Scientist: The target is glutaredoxin from Abiotrophia, and the site is a largely helical surface facing a 79-residue minibinder.

Target sequence: MEKNITVYGKPNCPHCELTKAYLKAKDIQFNYIDVTVDAAALNSIQEHGYQQLPVVSINDFESAWSGHSVPALVRLAMWDGE

Starting binder: SILFRLIEGFSDEFSRGVLRELREVAREIIRKGGRRLAEGFKEYFSLFAIQRKMGVSNAQLNSAAQEMIAELRSLLAQQ

Colleague: Binder helices 3 and 4 cover nonpolar target residues such as L18, V70 and V74, with charged K26 and R75 nearby. Every structure and outcome here is predicted rather than measured.

Scientist: Take the best design so far as the parent. Binder E67, on helix 4, grazes target V70 and P71. Is binding diminished in the E67D variant?

Colleague: Yes, predicted binding falls. No reliable pose emerges, so the cause is unclear.

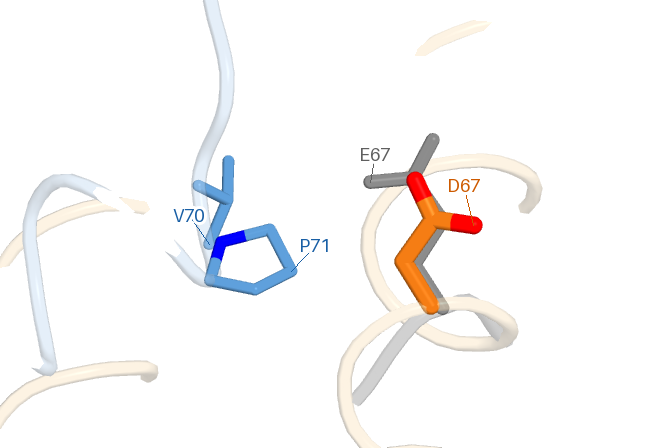
E67D beside target V70 and P71, with the old side chain gray, the new one orange and target residues blue. Dashes in these pictures mark polar contacts in a single prediction; the text counts only contacts that most of the models share.

Scientist: On the same helix, E71 forms a salt bridge with target R75. Does E71Q leave binding unchanged?

Colleague: No, computed binding goes down. The pose is uncertain, but neutral glutamine cannot keep that charge pairing, a plausible cost.

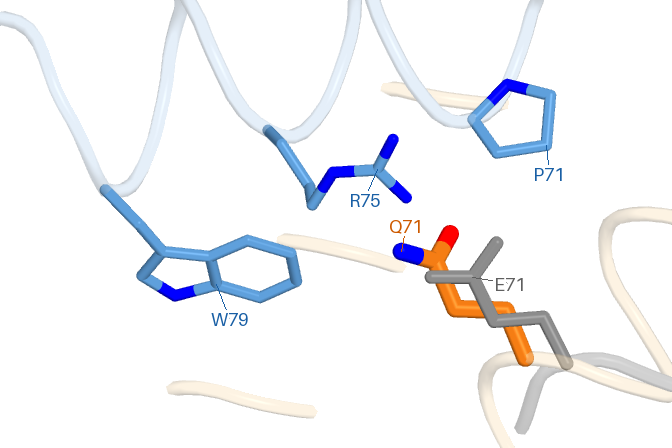
E71Q with target P71, R75 and W79.

Scientist: Binder L47, on helix 3, rests against target Y22 and V70. Would you keep L47R or drop it?

Colleague: Drop it; modelled binding suffers. The binder can't be placed with confidence, perhaps because a charge suits this nonpolar patch poorly.

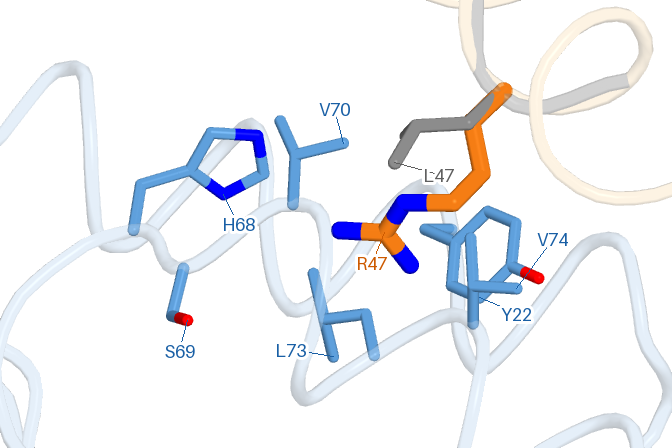
L47R laid onto the parent's pose, near target Y22, V70, L73 and V74.

Scientist: Its neighbour S46 just brushes target K26. Should S46L count as a gain-of-binding variant?

Colleague: No, it is predicted to lose binding, with no dependable pose to show why.

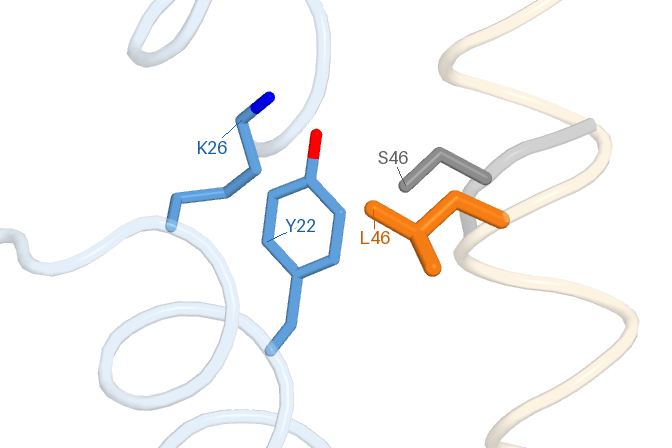
S46L with target Y22 and K26.

Scientist: G40, on binder helix 3, hardly reaches target V74 and M78. Would G40K be worth keeping?

Colleague: Yes, predicted binding improves greatly, and this becomes the parent. K40 lies against target M78, and binder Q51 gains contact with target L18. Lysine's long hydrocarbon stem probably fills empty space, and replacing glycine may also steady the helix.

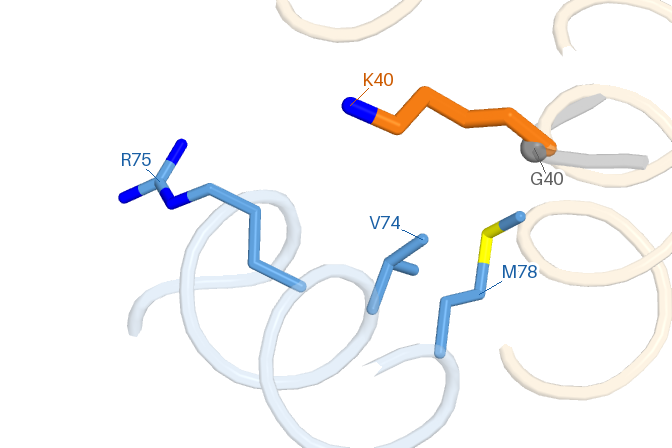
G40K with target V74, R75 and M78.

Scientist: In this parent, binder E67 leans on target P71. Predict the effect of E67D on complex formation here.

Colleague: It is predicted to be strongly disfavoured. D67 still touches P71, so the contacts don't explain the loss.

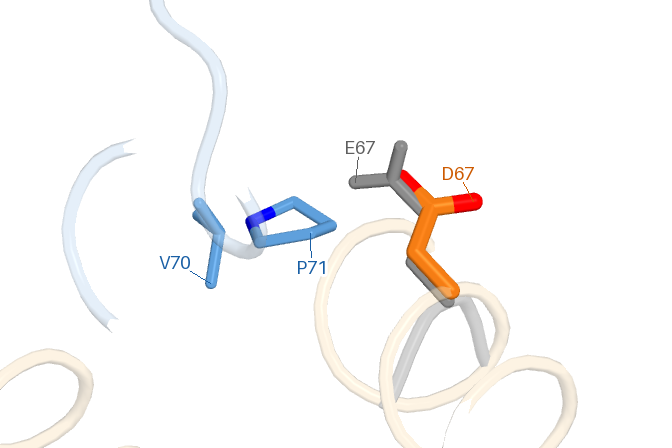
E67D with target V70 and P71.

Scientist: A64, on binder helix 4, sits against target V70. Does A64T diminish binding?

Colleague: Yes, sharply, in the prediction. T64 still meets V70, and binder I50 picks up target A25. But the binder loses Y44's contact with target P71, Q51's with L18, and S46's hydrogen bond to K26. Threonine's branching near the backbone may nudge the helices out of position.

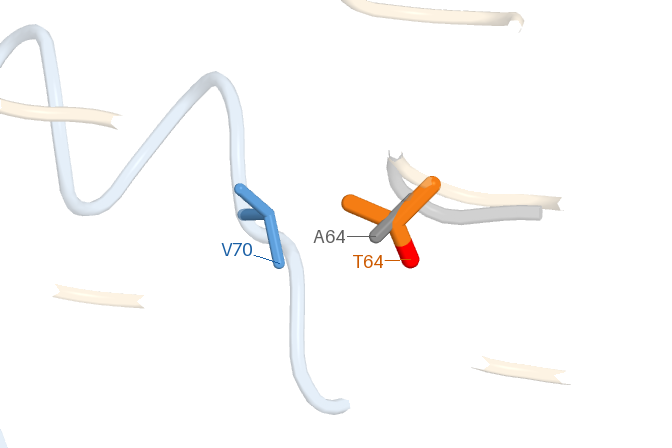
A64T with target V70.

Scientist: E39, on binder helix 3, skims target M78. Is binding unchanged with E39F?

Colleague: No, computed binding drops steeply. The ring settles on M78, but binder Q51, A64 and E67 lose their packing against target L18, V70 and P71 respectively. One local gain seems to cost the wider fit.

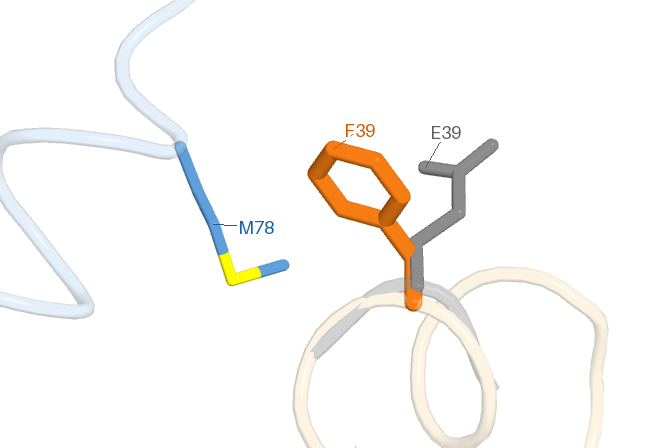
E39F with target M78.

Scientist: Back to binder A64, against target V70. Keep A64D or drop it?

Colleague: Keep it; predicted binding improves, so the parent now carries G40K and A64D. D64 retains V70 and both touches and hydrogen-bonds to target H68, in a loop. Binder Q51 gives up its own bond to H68, so the carboxylate may be the better partner for that histidine.

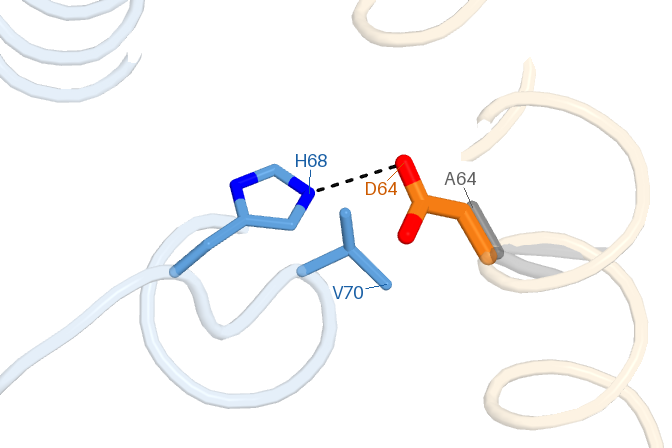
A64D with target H68 and V70.

Scientist: E43, on binder helix 3, hydrogen-bonds to target Y22, forms a salt bridge with K26, and touches V74, A77 and M78. Is E43R a gain-of-binding mutation?

Colleague: No, the modelled loss is large. R43 keeps V74 and M78 and has a backbone hydrogen bond with Y22, but puts a positive charge near K26. Binder E39 and L47 gain contacts while M54 loses one. Trading attraction for repulsion is the likeliest problem.

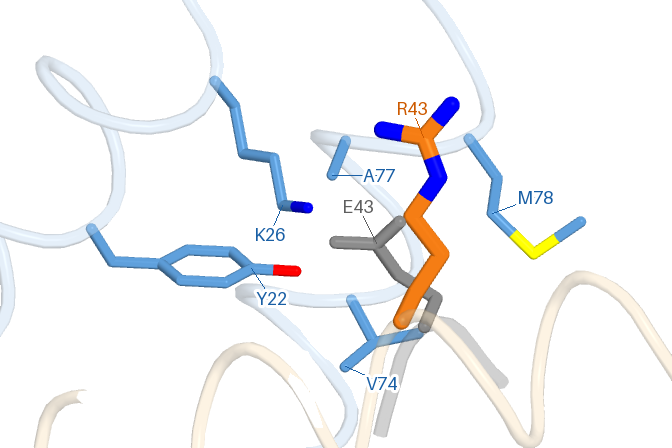
E43R with target Y22, K26, V74, A77 and M78.

Scientist: Next along the helix, Y44 spans target V70, P71 and V74. Would Y44I be worth adopting?

Colleague: No, predicted binding declines. I44 reaches only V74. Binder M68 takes up V70 and P71, but binder R36 and D64 lose their packing against target M78 and H68 respectively. Isoleucine seems too small to replace the ring.

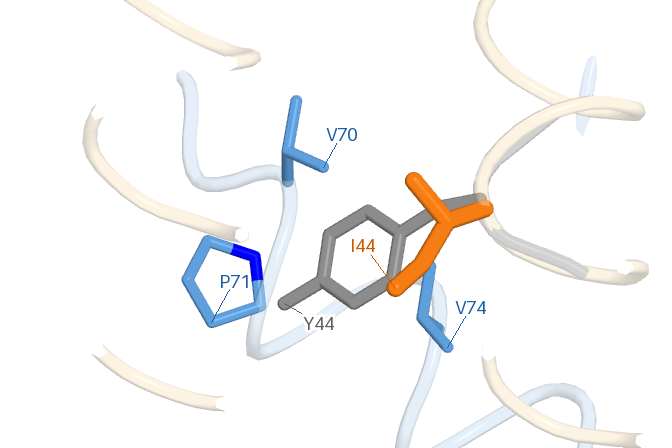
Y44I with target V70, P71 and V74.

Scientist: Binder L47 now nestles among target Y22, V70 and L73. What do you predict for complex formation with L47W?

Colleague: It is expected to be heavily disfavoured. W47 keeps those partners and adds target K26 and V74, and binder V56 meets target L18, yet D64 no longer lies against target H68. The bulky ring may touch more while seating the binder less well.

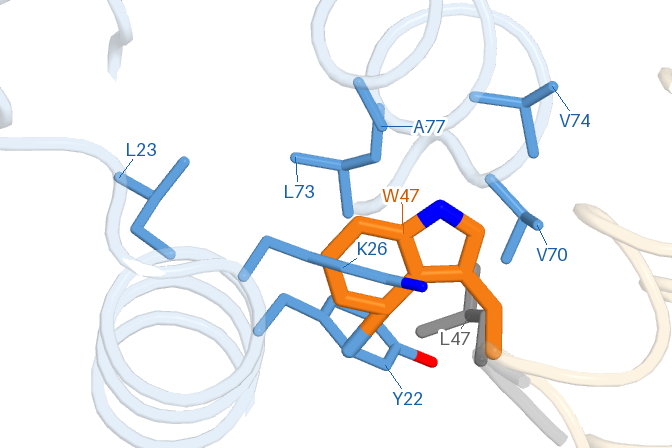
L47W among target Y22, K26, V70, L73 and V74.

Scientist: Binder D64 hydrogen-bonds to target H68 and touches V70. Is binding diminished with D64S?

Colleague: Yes, it is computed to weaken. Serine loses H68 and only grazes V70. Binder Q51 regains its bond to H68, apparently without making up the difference, which supports a specific role for aspartate.

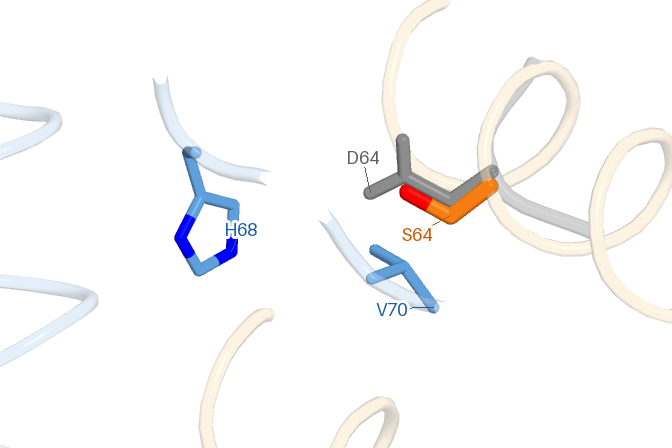
D64S with target H68 and V70.

Scientist: I50, on binder helix 3, contacts target Y22. Does I50V leave binding unchanged?

Colleague: Yes, predicted binding is about the same, and the parent stays. V50 holds Y22 and also meets target A21, so isoleucine's extra carbon looks dispensable.

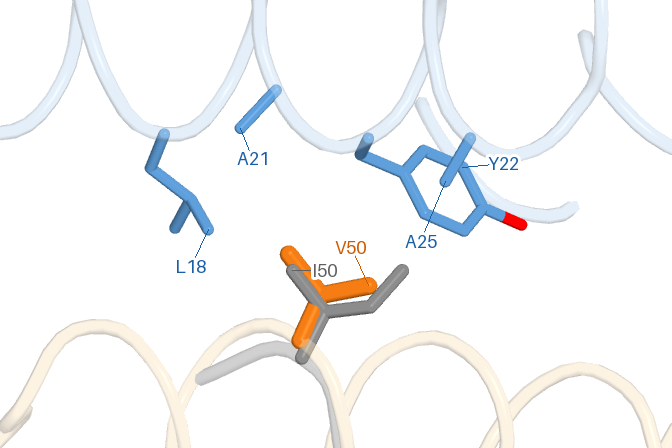
I50V with target L18, A21, Y22 and A25.

Scientist: Binder E67 still rests on target P71. Would you keep E67R or drop it?

Colleague: Either way; modelled binding hardly shifts, so E67 stays. R67 also touches P71, while binder R36 loses its packing against target M78. Since arginine is tolerated and aspartate is not, length may matter more than charge here.

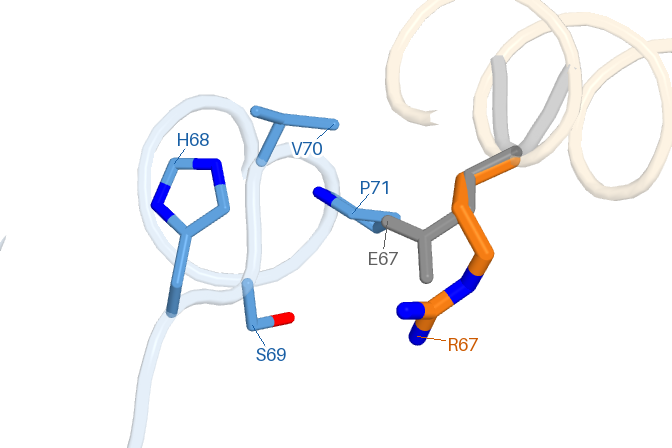
E67R with target H68, S69, V70 and P71.

Scientist: R36, on binder helix 3, lies against target M78, hydrogen-bonds to its backbone and forms a salt bridge with D80. Is R36K a gain-of-binding variant?

Colleague: No, it is predicted to be about neutral, and R36 stays. K36 merely brushes target M78 and E82. Arginine's bonds may be worth little here, perhaps because water competes for them.

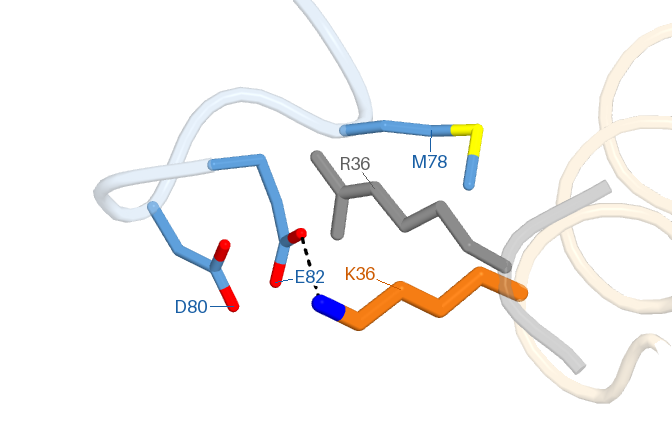
R36K with target M78, D80 and E82.

Scientist: Return to binder Y44, across target V70, P71 and V74. If Y44V were adopted, would it be worth keeping?

Colleague: No, computed binding declines. Like isoleucine, valine retains only V74; binder M68 again takes up V70 and P71, and R36 and D64 lose the same packing. Both variants suggest that the ring's breadth matters.

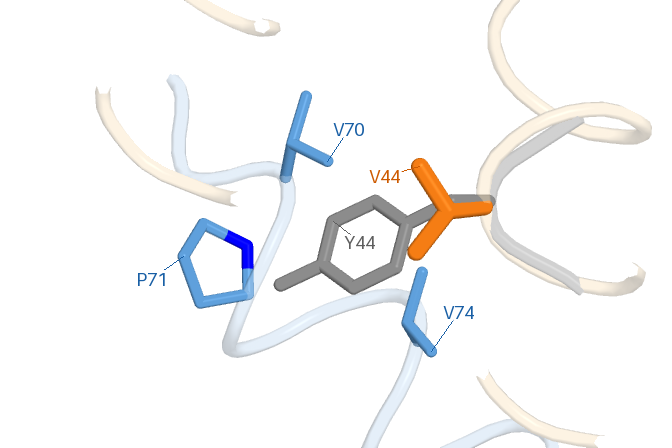
Y44V with target V70, P71 and V74.

Scientist: Which design ranks highest overall?

Colleague: The one carrying G40K and A64D. Its predicted binding is far better than the starting binder's, and its interface is modelled with confidence.

Its sequence: SILFRLIEGFSDEFSRGVLRELREVAREIIRKGGRRLAEKFKEYFSLFAIQRKMGVSNAQLNSDAQEMIAELRSLLAQQ

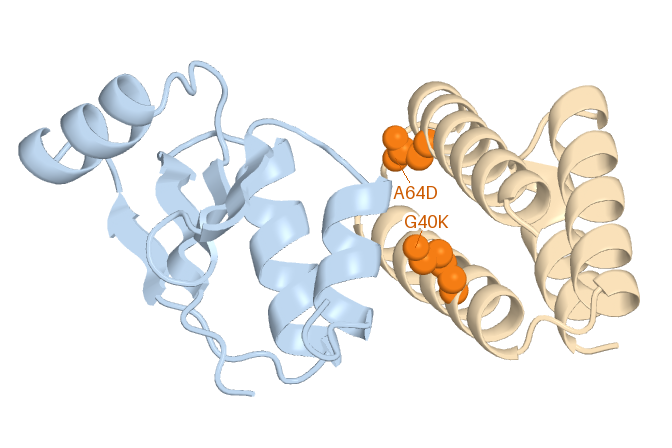
The whole final complex, with the target pale blue, the binder pale orange, and the G40K and A64D side chains as orange spheres.

Scientist: So what does this target want from a binder?

Colleague: On helix 3, the predictions favour lysine at 40 against target M78, glutamate at 43 for target Y22 and K26, a broad ring at 44 over target V70, P71 and V74, and a leucine-sized nonpolar residue at 47. On helix 4, they favour aspartate at 64 for target H68, a long side chain at 67 beside target P71, and a negative charge at 71 facing target R75. Binder positions 36 and 50 tolerate conservative mutations.

They argue against arginine at 43 or 47, large hydrophobic replacements at 39, 46 or 47, smaller branched residues at 44, threonine or serine at 64, and aspartate at 67. An added contact is a poor guide unless the rest of the modelled interface stays seated.